Mutating a nanobody against NAA10

The target is NAA10, the catalytic subunit of the N-terminal acetyltransferase A complex.

Target sequence: MVCIRRATVDDLLAMQACNLMCLPENYQMKYYLYHILSWPQLLYVAEDYNGRIVGYVLAKMEEESNECHGHITSLAVLRTHRKLGLATKLMTAAQAAMEQVYEAEYVSLHVRRSNRAAFNLYTETLGYKINDVEAKYYADGEDAYDMRKNLKGKQNHHHAHGHHHHHGGGCCSGDAKVVETAQAVDGKAVSK

Starting nanobody, numbered sequentially along the chain: QVQLQESGGGSVQPGGSLTLSCAASGYTSSTRILGWFRQAPGKENEGVAAILDSSGRTTYADSVKGRFTISRDNAKDTVYLRMNSLKPEDTAIYYCASFDIPRGLSRFYDYWGQGTQVTVSS

This is the structural model for those sequences.
């Protein structure tokens, strides 16, 4: 049995280990600390029967946007535990928290144009749509789809405050805001 | 340019207390994670406690939870580590660190102090 739960600070090393095994986009521990200190409700792990971390989602709220929205920074599931719906459960938990705790209007992510499995997960299972294509987004020069999903905010009716849409263009912050596939993602296949 | 200076280290008997201070200068309008790290002889550097400047939210290593408290002085850019119930295994060089994210950027800039020795002798 694999359980989905909120991450604690004691999980961060195991999340990083999972990231290193799955994805070429790797983060230093201080970036994990930044996430958990800033948005503790947006980090989730998949824990197996033996207490091992076999998947995670790392997510944040965008701080510099005129719009209230979340961002999926990283998502991974170990190859040995794929096709069990874990990526969907991790994403659903983070998105629910974005909506319920932070009142996010939408969530965004980036995915490699070549990553068909992740693209299908986001579009067919999770209901994301392409917002933009960001040329040469990844360090190796690959383009990214900038993808978005509207969240059902039950309080959108009271947000008449200065909510401005500058553009739905991709994430321009330039931090390693790469979002990696989790479903059927072979960390070795995306490294290098 | 951010500069960090630790003080307050010293020797203490087991069960004793010390408070470390870290004075930061070169302030920014950035988001900062301020933390204490330690390195015992022959061991790797490990995190002890951290505080996010913007929210005041803190985190602690399990080995120090309930005994150590990180705090800061808003007006003076000083971060503190109050250490109670000290044990011999707390003996280490303690480093203050600041991980700054300037506004509009997504890259951390790391600043480290020179370290202060804490010795808990039995």
């Amino acid at each position: 049995m694999v359980c989905i739960r909120r991450a604690t600070v004691d999980d961060l090393l195991a999340m990083q280990a999972c990231n290193l095994m799955c994805l070429p986009e790797n983060y230093q521990m201080k970036y994990y600390l930044y996430h958990i200190l800033s948005w503790p409700q947006l980090l989730y792990v998949a824990e197996d029967y033996n207490g091992r971390i076999v998947g995670y989602v790392l997510a944040k709220m965008e701080e510099e946007s005129n719009e209230c929205h979340g961002h999926i920074t990283s998502l991974a599931v170990l190859r040995t535990h794929r096709k069990l719906g874990l990526a969907t459960k991790l994403m659903t938990a983070a998105q629910a928290a974005m909506e319920q705790v932070y009142e996010a209007e939408y969530v965004s992510l980036h995915v490699r144009r070549s990553n068909r499995a992740a693209f299908n997960l986001y579009t067919e299972t999770l209901g994301y749509k392409i917002n933009d294509v960001e040329a040469k987004y990844y360090a190796d020069g690959e383009d990214a789809y900038d993808m978005r999903k509207n969240l059902k905010g039950k309080q959108n009716h009271h947000h008449a405050h200065g909510h401005h849409h500058h553009h739905g263009g991709g994430c321009c912050s330039g931090d390693a805001k790469v979002v990696e596939t989790a479903q059927a993602v072979d960390g070795k296949a995306v490294s290098k | 340019q951010v500069q960090l200076q630790e003080s307050g280290g010293g020797s203490v008997q087991p069960g004793g207390s010390l408070t470390l201070s870290c004075a930061a200068s070169g302030y920014t309008s950035s988001t900062r994670i301020l933390g204490w790290f330690r390195q015992a002889p022959g061991k790797e550097n490990e995190g002890v406690a951290a505080i996010l400047d913007s929210s005041g939210r803190t985190t602690y290593a399990d080995s120090v939870k309930g005994r150590f408290t990180i705090s800061r002085d808003n007006a003076k850019d000083t971060v503190y580590l109050r250490m109670n119930s000290l044990k011999p295994e707390d003996t280490a060089i303690y480093y203050c660190a600041s991980f700054d994210i300037p506004r509009g950027l997504s890259r951390f800039y790391d600043y480290w102090g020179q370290g202060t020795q804490v010795t808990v002798s039995s």

Nothing here is measured: both the structures and the effects on binding are computed predictions.

The first variant is A50Y+D100E+I101R. In the starting binder, Ala50 in CDR2 grazes target Leu37, while in CDR3 Asp100 has no stable partner and Ile101 rests on target Tyr34. Predicted affinity increases, so this becomes the reference, the design that gets mutated next. The binder shifts, and Tyr50 covers target Val9, Leu33 and Leu37. Glu100 stays free and Arg101 makes only glancing contacts, while binder Arg57 and Asp62 gain hydrogen bonds to target Ser38 and Asp10. An aromatic ring filling out a hydrophobic patch is a plausible cause, though no mutation is isolated.

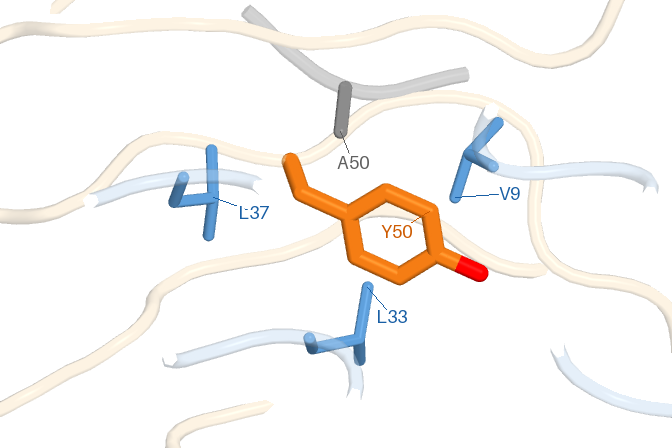
A50Y, with the old side chain in gray, the new one in orange, and target Val9, Leu33 and Leu37 in blue. Throughout, dashed lines are the polar contacts of just the one model drawn; some don't hold up in repeat predictions, and the text doesn't count them.

R101P replaces the arginine that brushes target Tyr34 and Val178. Following this mutation, the nanobody is expected to bind less tightly, and the reference stands. Pro101 finds no lasting contact, binder Thr31 leaves target Tyr34, and binder Phe108 loses a backbone hydrogen bond to target Gln28. Proline may restrict CDR3 to a less suitable shape.

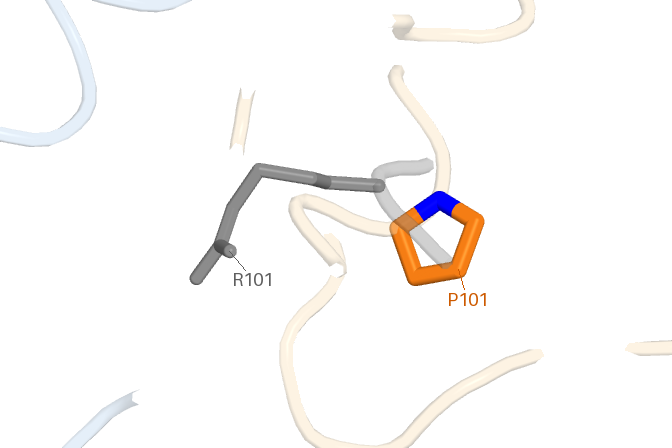
R101P, with the old binder laid onto the new pose and no target residue near enough to draw.

F99K+R103W+S106F changes three CDR3 residues. Phe99 lies against target Lys30 and Leu33, Arg103 forms a salt bridge with target Glu64, and Ser106 skims target Gln28, Tyr31 and Val178. The complex is predicted to form far less readily, so the variant is dropped. The binder cannot be placed reliably, leaving no new contacts to read. Lys99 might repel target Lys30, and tryptophan cannot keep the salt bridge.

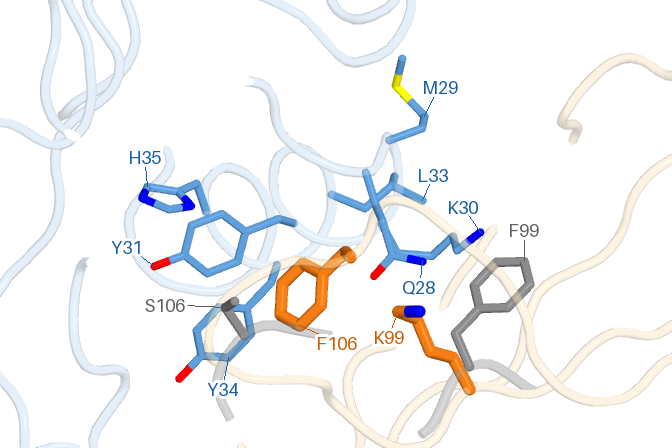
S106F and F99K laid onto the reference pose, with target Gln28, Met29, Lys30, Tyr31, Leu33, Tyr34 and His35.

In L52I+T58S+D110I, the outgoing CDR2 residues Leu52 and Thr58 touch target Leu37, the latter only lightly, and Asp110 in CDR3 makes a salt bridge with target Lys30. Predicted binding goes sharply downward, and the reference is kept. No dependable pose emerges. Losing the charge pair is the obvious suspect, although isoleucine's different branching could also disturb packing.

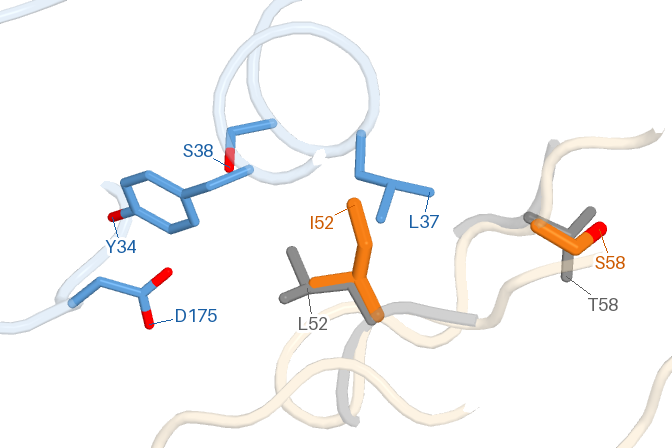
L52I and T58S laid onto the reference pose, with target Tyr34, Leu37, Ser38 and Asp175.

T31Y+Y50I+F99D spans all three loops. Thr31 contacts target Tyr34, Tyr50 covers target Val9, Leu33 and Leu37, and Phe99 meets target Lys30 and Leu33. The prediction classes it as strongly affinity-reducing, and it is discarded. Its placement is uncertain, but removing two aromatic rings around target Leu33 could well strip away important packing.

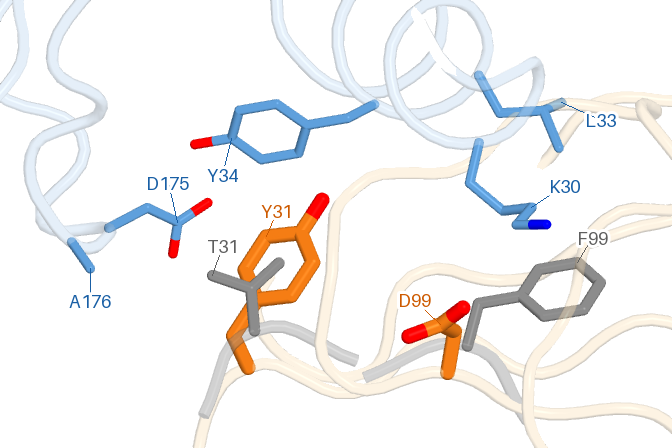
T31Y and F99D laid onto the reference pose, with target Lys30, Leu33, Tyr34, Asp175 and Ala176.

Next is S55N+R101I+R107K. Ser55 in CDR2 has no stable contact, Arg101 brushes target Tyr34 and Val178, and Arg107 in CDR3 grazes target Gln28. For predicted binding the combination is beneficial, and it becomes the reference. In a shifted pose, the restored Ile101 lies against target Lys30 and Tyr34, Asn55 just reaches target Leu37 and Ser38, and Lys107 is free. The backbone of binder Glu100 also gains a hydrogen bond to target Lys30. Isoleucine probably suits the tyrosine ring and avoids a positive charge beside the lysine, but the credit belongs to the set.

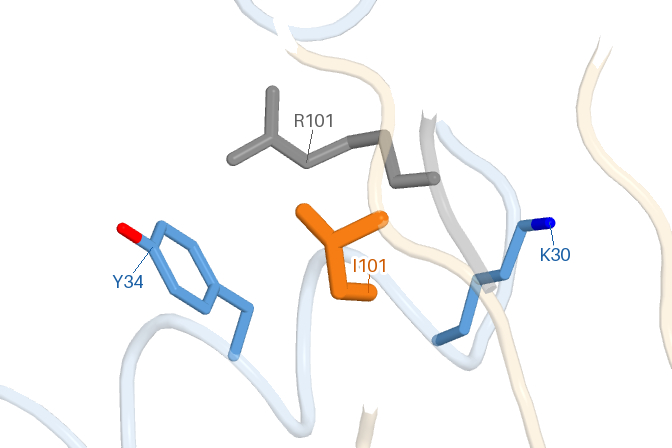
R101I with target Lys30 and Tyr34, the old binder laid onto the new pose.

S30G+T31I+Y50A alters CDR1, where Ser30 has no partner and Thr31 now only grazes target Tyr34, along with Tyr50 on target Val9, Leu33 and Leu37. Computed affinity decreases greatly relative to the reference, which stays. Ile31 does settle against target Tyr34, but Ala50 scarcely reaches target Leu33 and Leu37, the binder moves, and its Ile101 loses both contacts. The gap left by the tyrosine is the likeliest explanation.

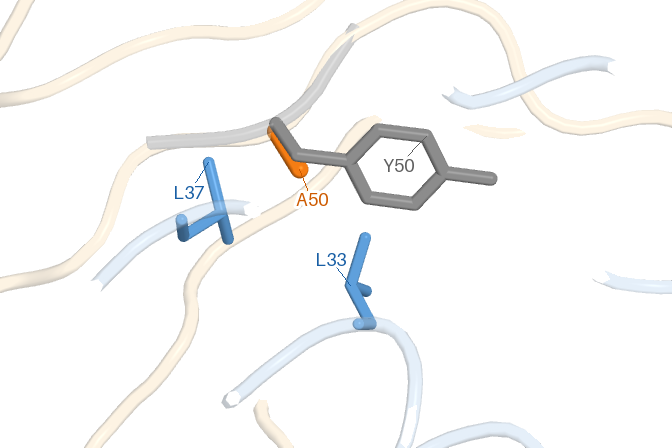
Y50A with target Leu33 and Leu37, the old binder laid onto the new pose.

With T59V+Y109D+D110E, the residues replaced are Thr59 in CDR2, which sits on target Val9 and Leu37, and Tyr109 and Asp110, which respectively brush and pair with target Lys30. The complex is expected to form far less readily, so none is kept. Val59 retains the threonine's contacts, but Asp109 has no stable partner and Glu110 fails to make the salt bridge. Binder Arg103 also loses its bonds to target Tyr34 and Glu63. This suggests that geometry matters at position 110 as well as charge, since glutamate is just one carbon longer.

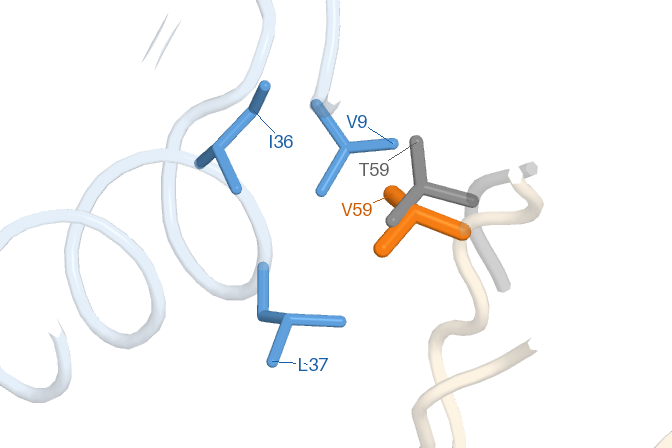
T59V with target Val9, Ile36 and Leu37.

T59L alone changes that same threonine over target Val9 and Leu37. The modelled direction for binding is downward, and Thr59 stays. Leu59 keeps both contacts and adds target Ile36, yet binder Phe99 comes off target Leu33. The larger side chain may gain local contact at the expense of fit elsewhere.

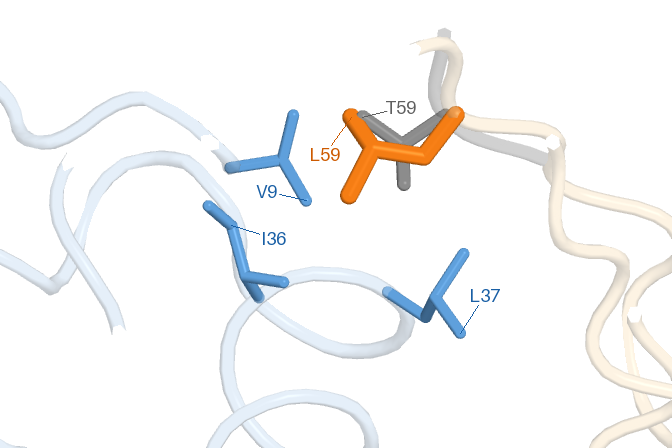
T59L with target Val9, Ile36 and Leu37.

Y50A+N55S+F108K replaces Tyr50 on target Val9, Leu33 and Leu37, Asn55 at the edge of target Leu37 and Ser38, and CDR3's Phe108 against target Lys30. It is predicted to be strongly affinity-reducing and is set aside. There is no trustworthy pose. Losing the tyrosine's packing may again be costly, and Lys108 could repel target Lys30.

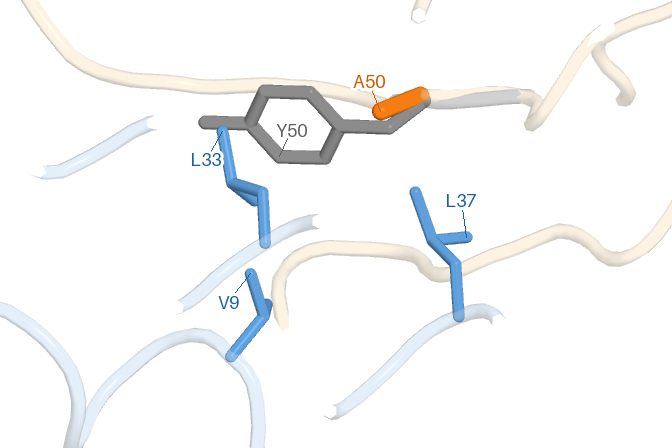
Y50A laid onto the reference pose, with target Val9, Leu33 and Leu37.

T59F puts an aromatic ring where threonine meets target Val9 and Leu37. For predicted binding it is highly detrimental, and the reference holds. The binder no longer docks convincingly. Together with the leucine result, this suggests limited room at position 59.

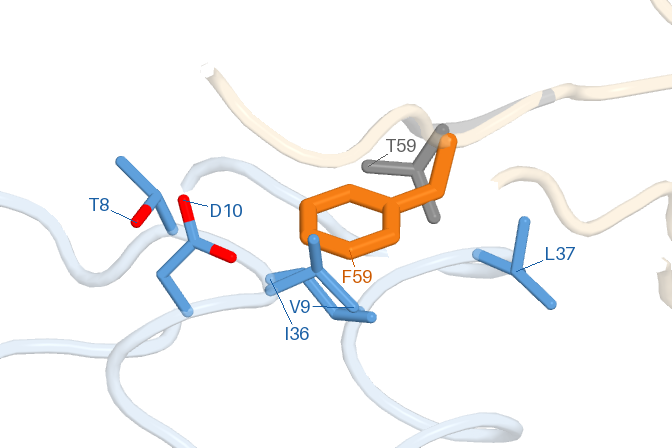
T59F laid onto the reference pose, with target Thr8, Val9, Asp10, Ile36 and Leu37.

F108N swaps the ring lying against target Lys30 for a small amide. Predicted affinity increases, and this is the new reference. Asn108 hydrogen-bonds to that lysine, although binder Arg103 loses its bonds to target Tyr34 and Glu63. An amide oxygen can accept a hydrogen bond from lysine's charged tip, which apparently serves better here than nonpolar contact.

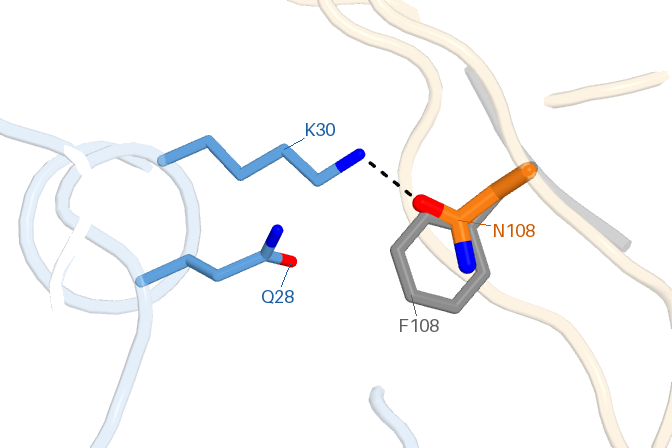
F108N with target Gln28 and Lys30, the old binder laid onto the new pose.

N55S restores the original serine where Asn55 now hydrogen-bonds to the backbone of target Leu37. The nanobody is expected to bind about as tightly as the reference, which keeps Asn55. Ser55 makes no lasting contact, so that hydrogen bond seems to contribute little.

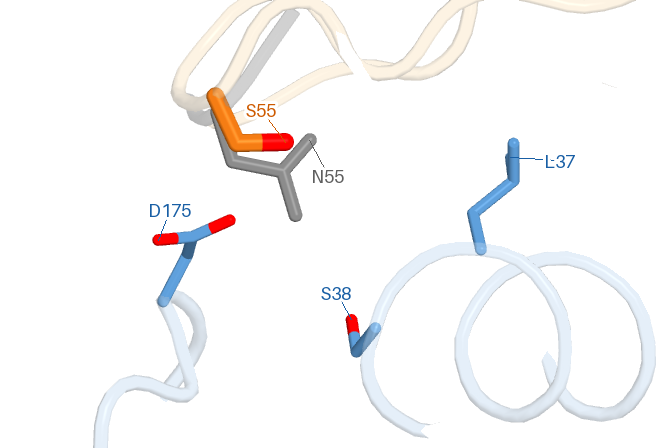
N55S with target Leu37, Ser38 and Asp175.

P102G changes a CDR3 proline with no stable target contact. The complex is predicted to form about as readily, and Pro102 is retained. Gly102 is also free, while binder Arg57 leaves target Leu37 and binder Asn108 loses its bond to target Lys30. The contacts do not explain why those losses are tolerated.

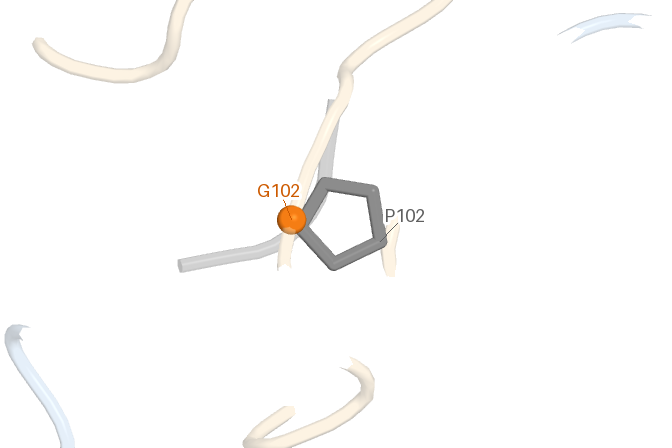
P102G, with the old binder laid onto the new pose and no target residue near enough to draw.

R57K+I101V+D110E replaces CDR2's Arg57 on target Leu37, Ile101 on target Tyr34, and Asp110 in its salt bridge with target Lys30. Computed binding moves steeply downward, and the variant is rejected. No reliable placement is found. Each swap preserves chemical class but alters reach, so shape may be the problem. Glu110 appears in another large loss here, though never on its own.

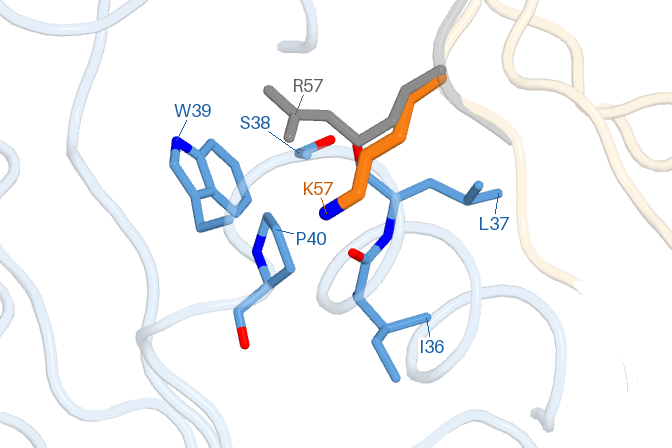
R57K laid onto the reference pose, with target Ile36, Leu37, Ser38, Trp39 and Pro40.

The best design overall is the reference established by F108N. It carries A50Y+S55N+D100E+R107K+F108N relative to the start and is predicted to bind far better, with a confidently modelled interface.

Final sequence: QVQLQESGGGSVQPGGSLTLSCAASGYTSSTRILGWFRQAPGKENEGVAYILDSNGRTTYADSVKGRFTISRDNAKDTVYLRMNSLKPEDTAIYYCASFEIPRGLSKNYDYWGQGTQVTVSS

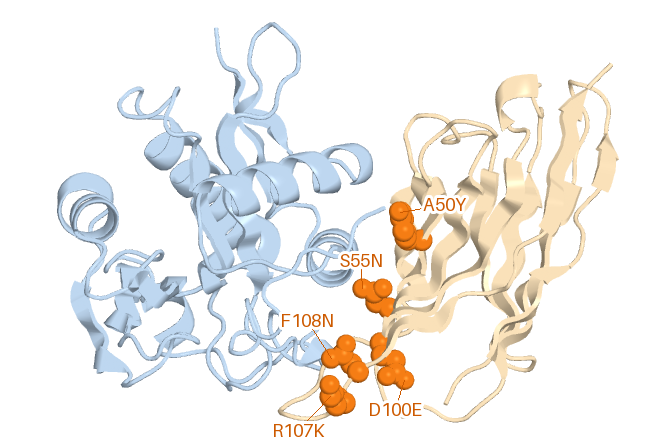
The whole final complex, with the target in pale blue, the binder in pale orange and side chains that differ from the start as orange spheres.

The predictions favor a binder that covers the target's helical patch of Val9, Leu33, Tyr34 and Leu37. That means an aromatic Tyr50, hydrophobic Ile33, Leu52, Phe99 and Ile101, the long side chain of Arg57, and a compact Thr59. They also favor polar partners around target Lys30: a short acid at binder position 110, an amide at 108 and the backbone of 100. The preferences for Thr59 and Asn108 come from single mutations, while the rest are inferred from combined mutations or contacts alone.

Binder positions 55 and 102 tolerate the swaps tried. The predictions argue against bulk at 59 and proline at 101 and, less directly, against shrinking Tyr50, replacing Asp110, putting a charge at 99 or placing lysine beside target Lys30.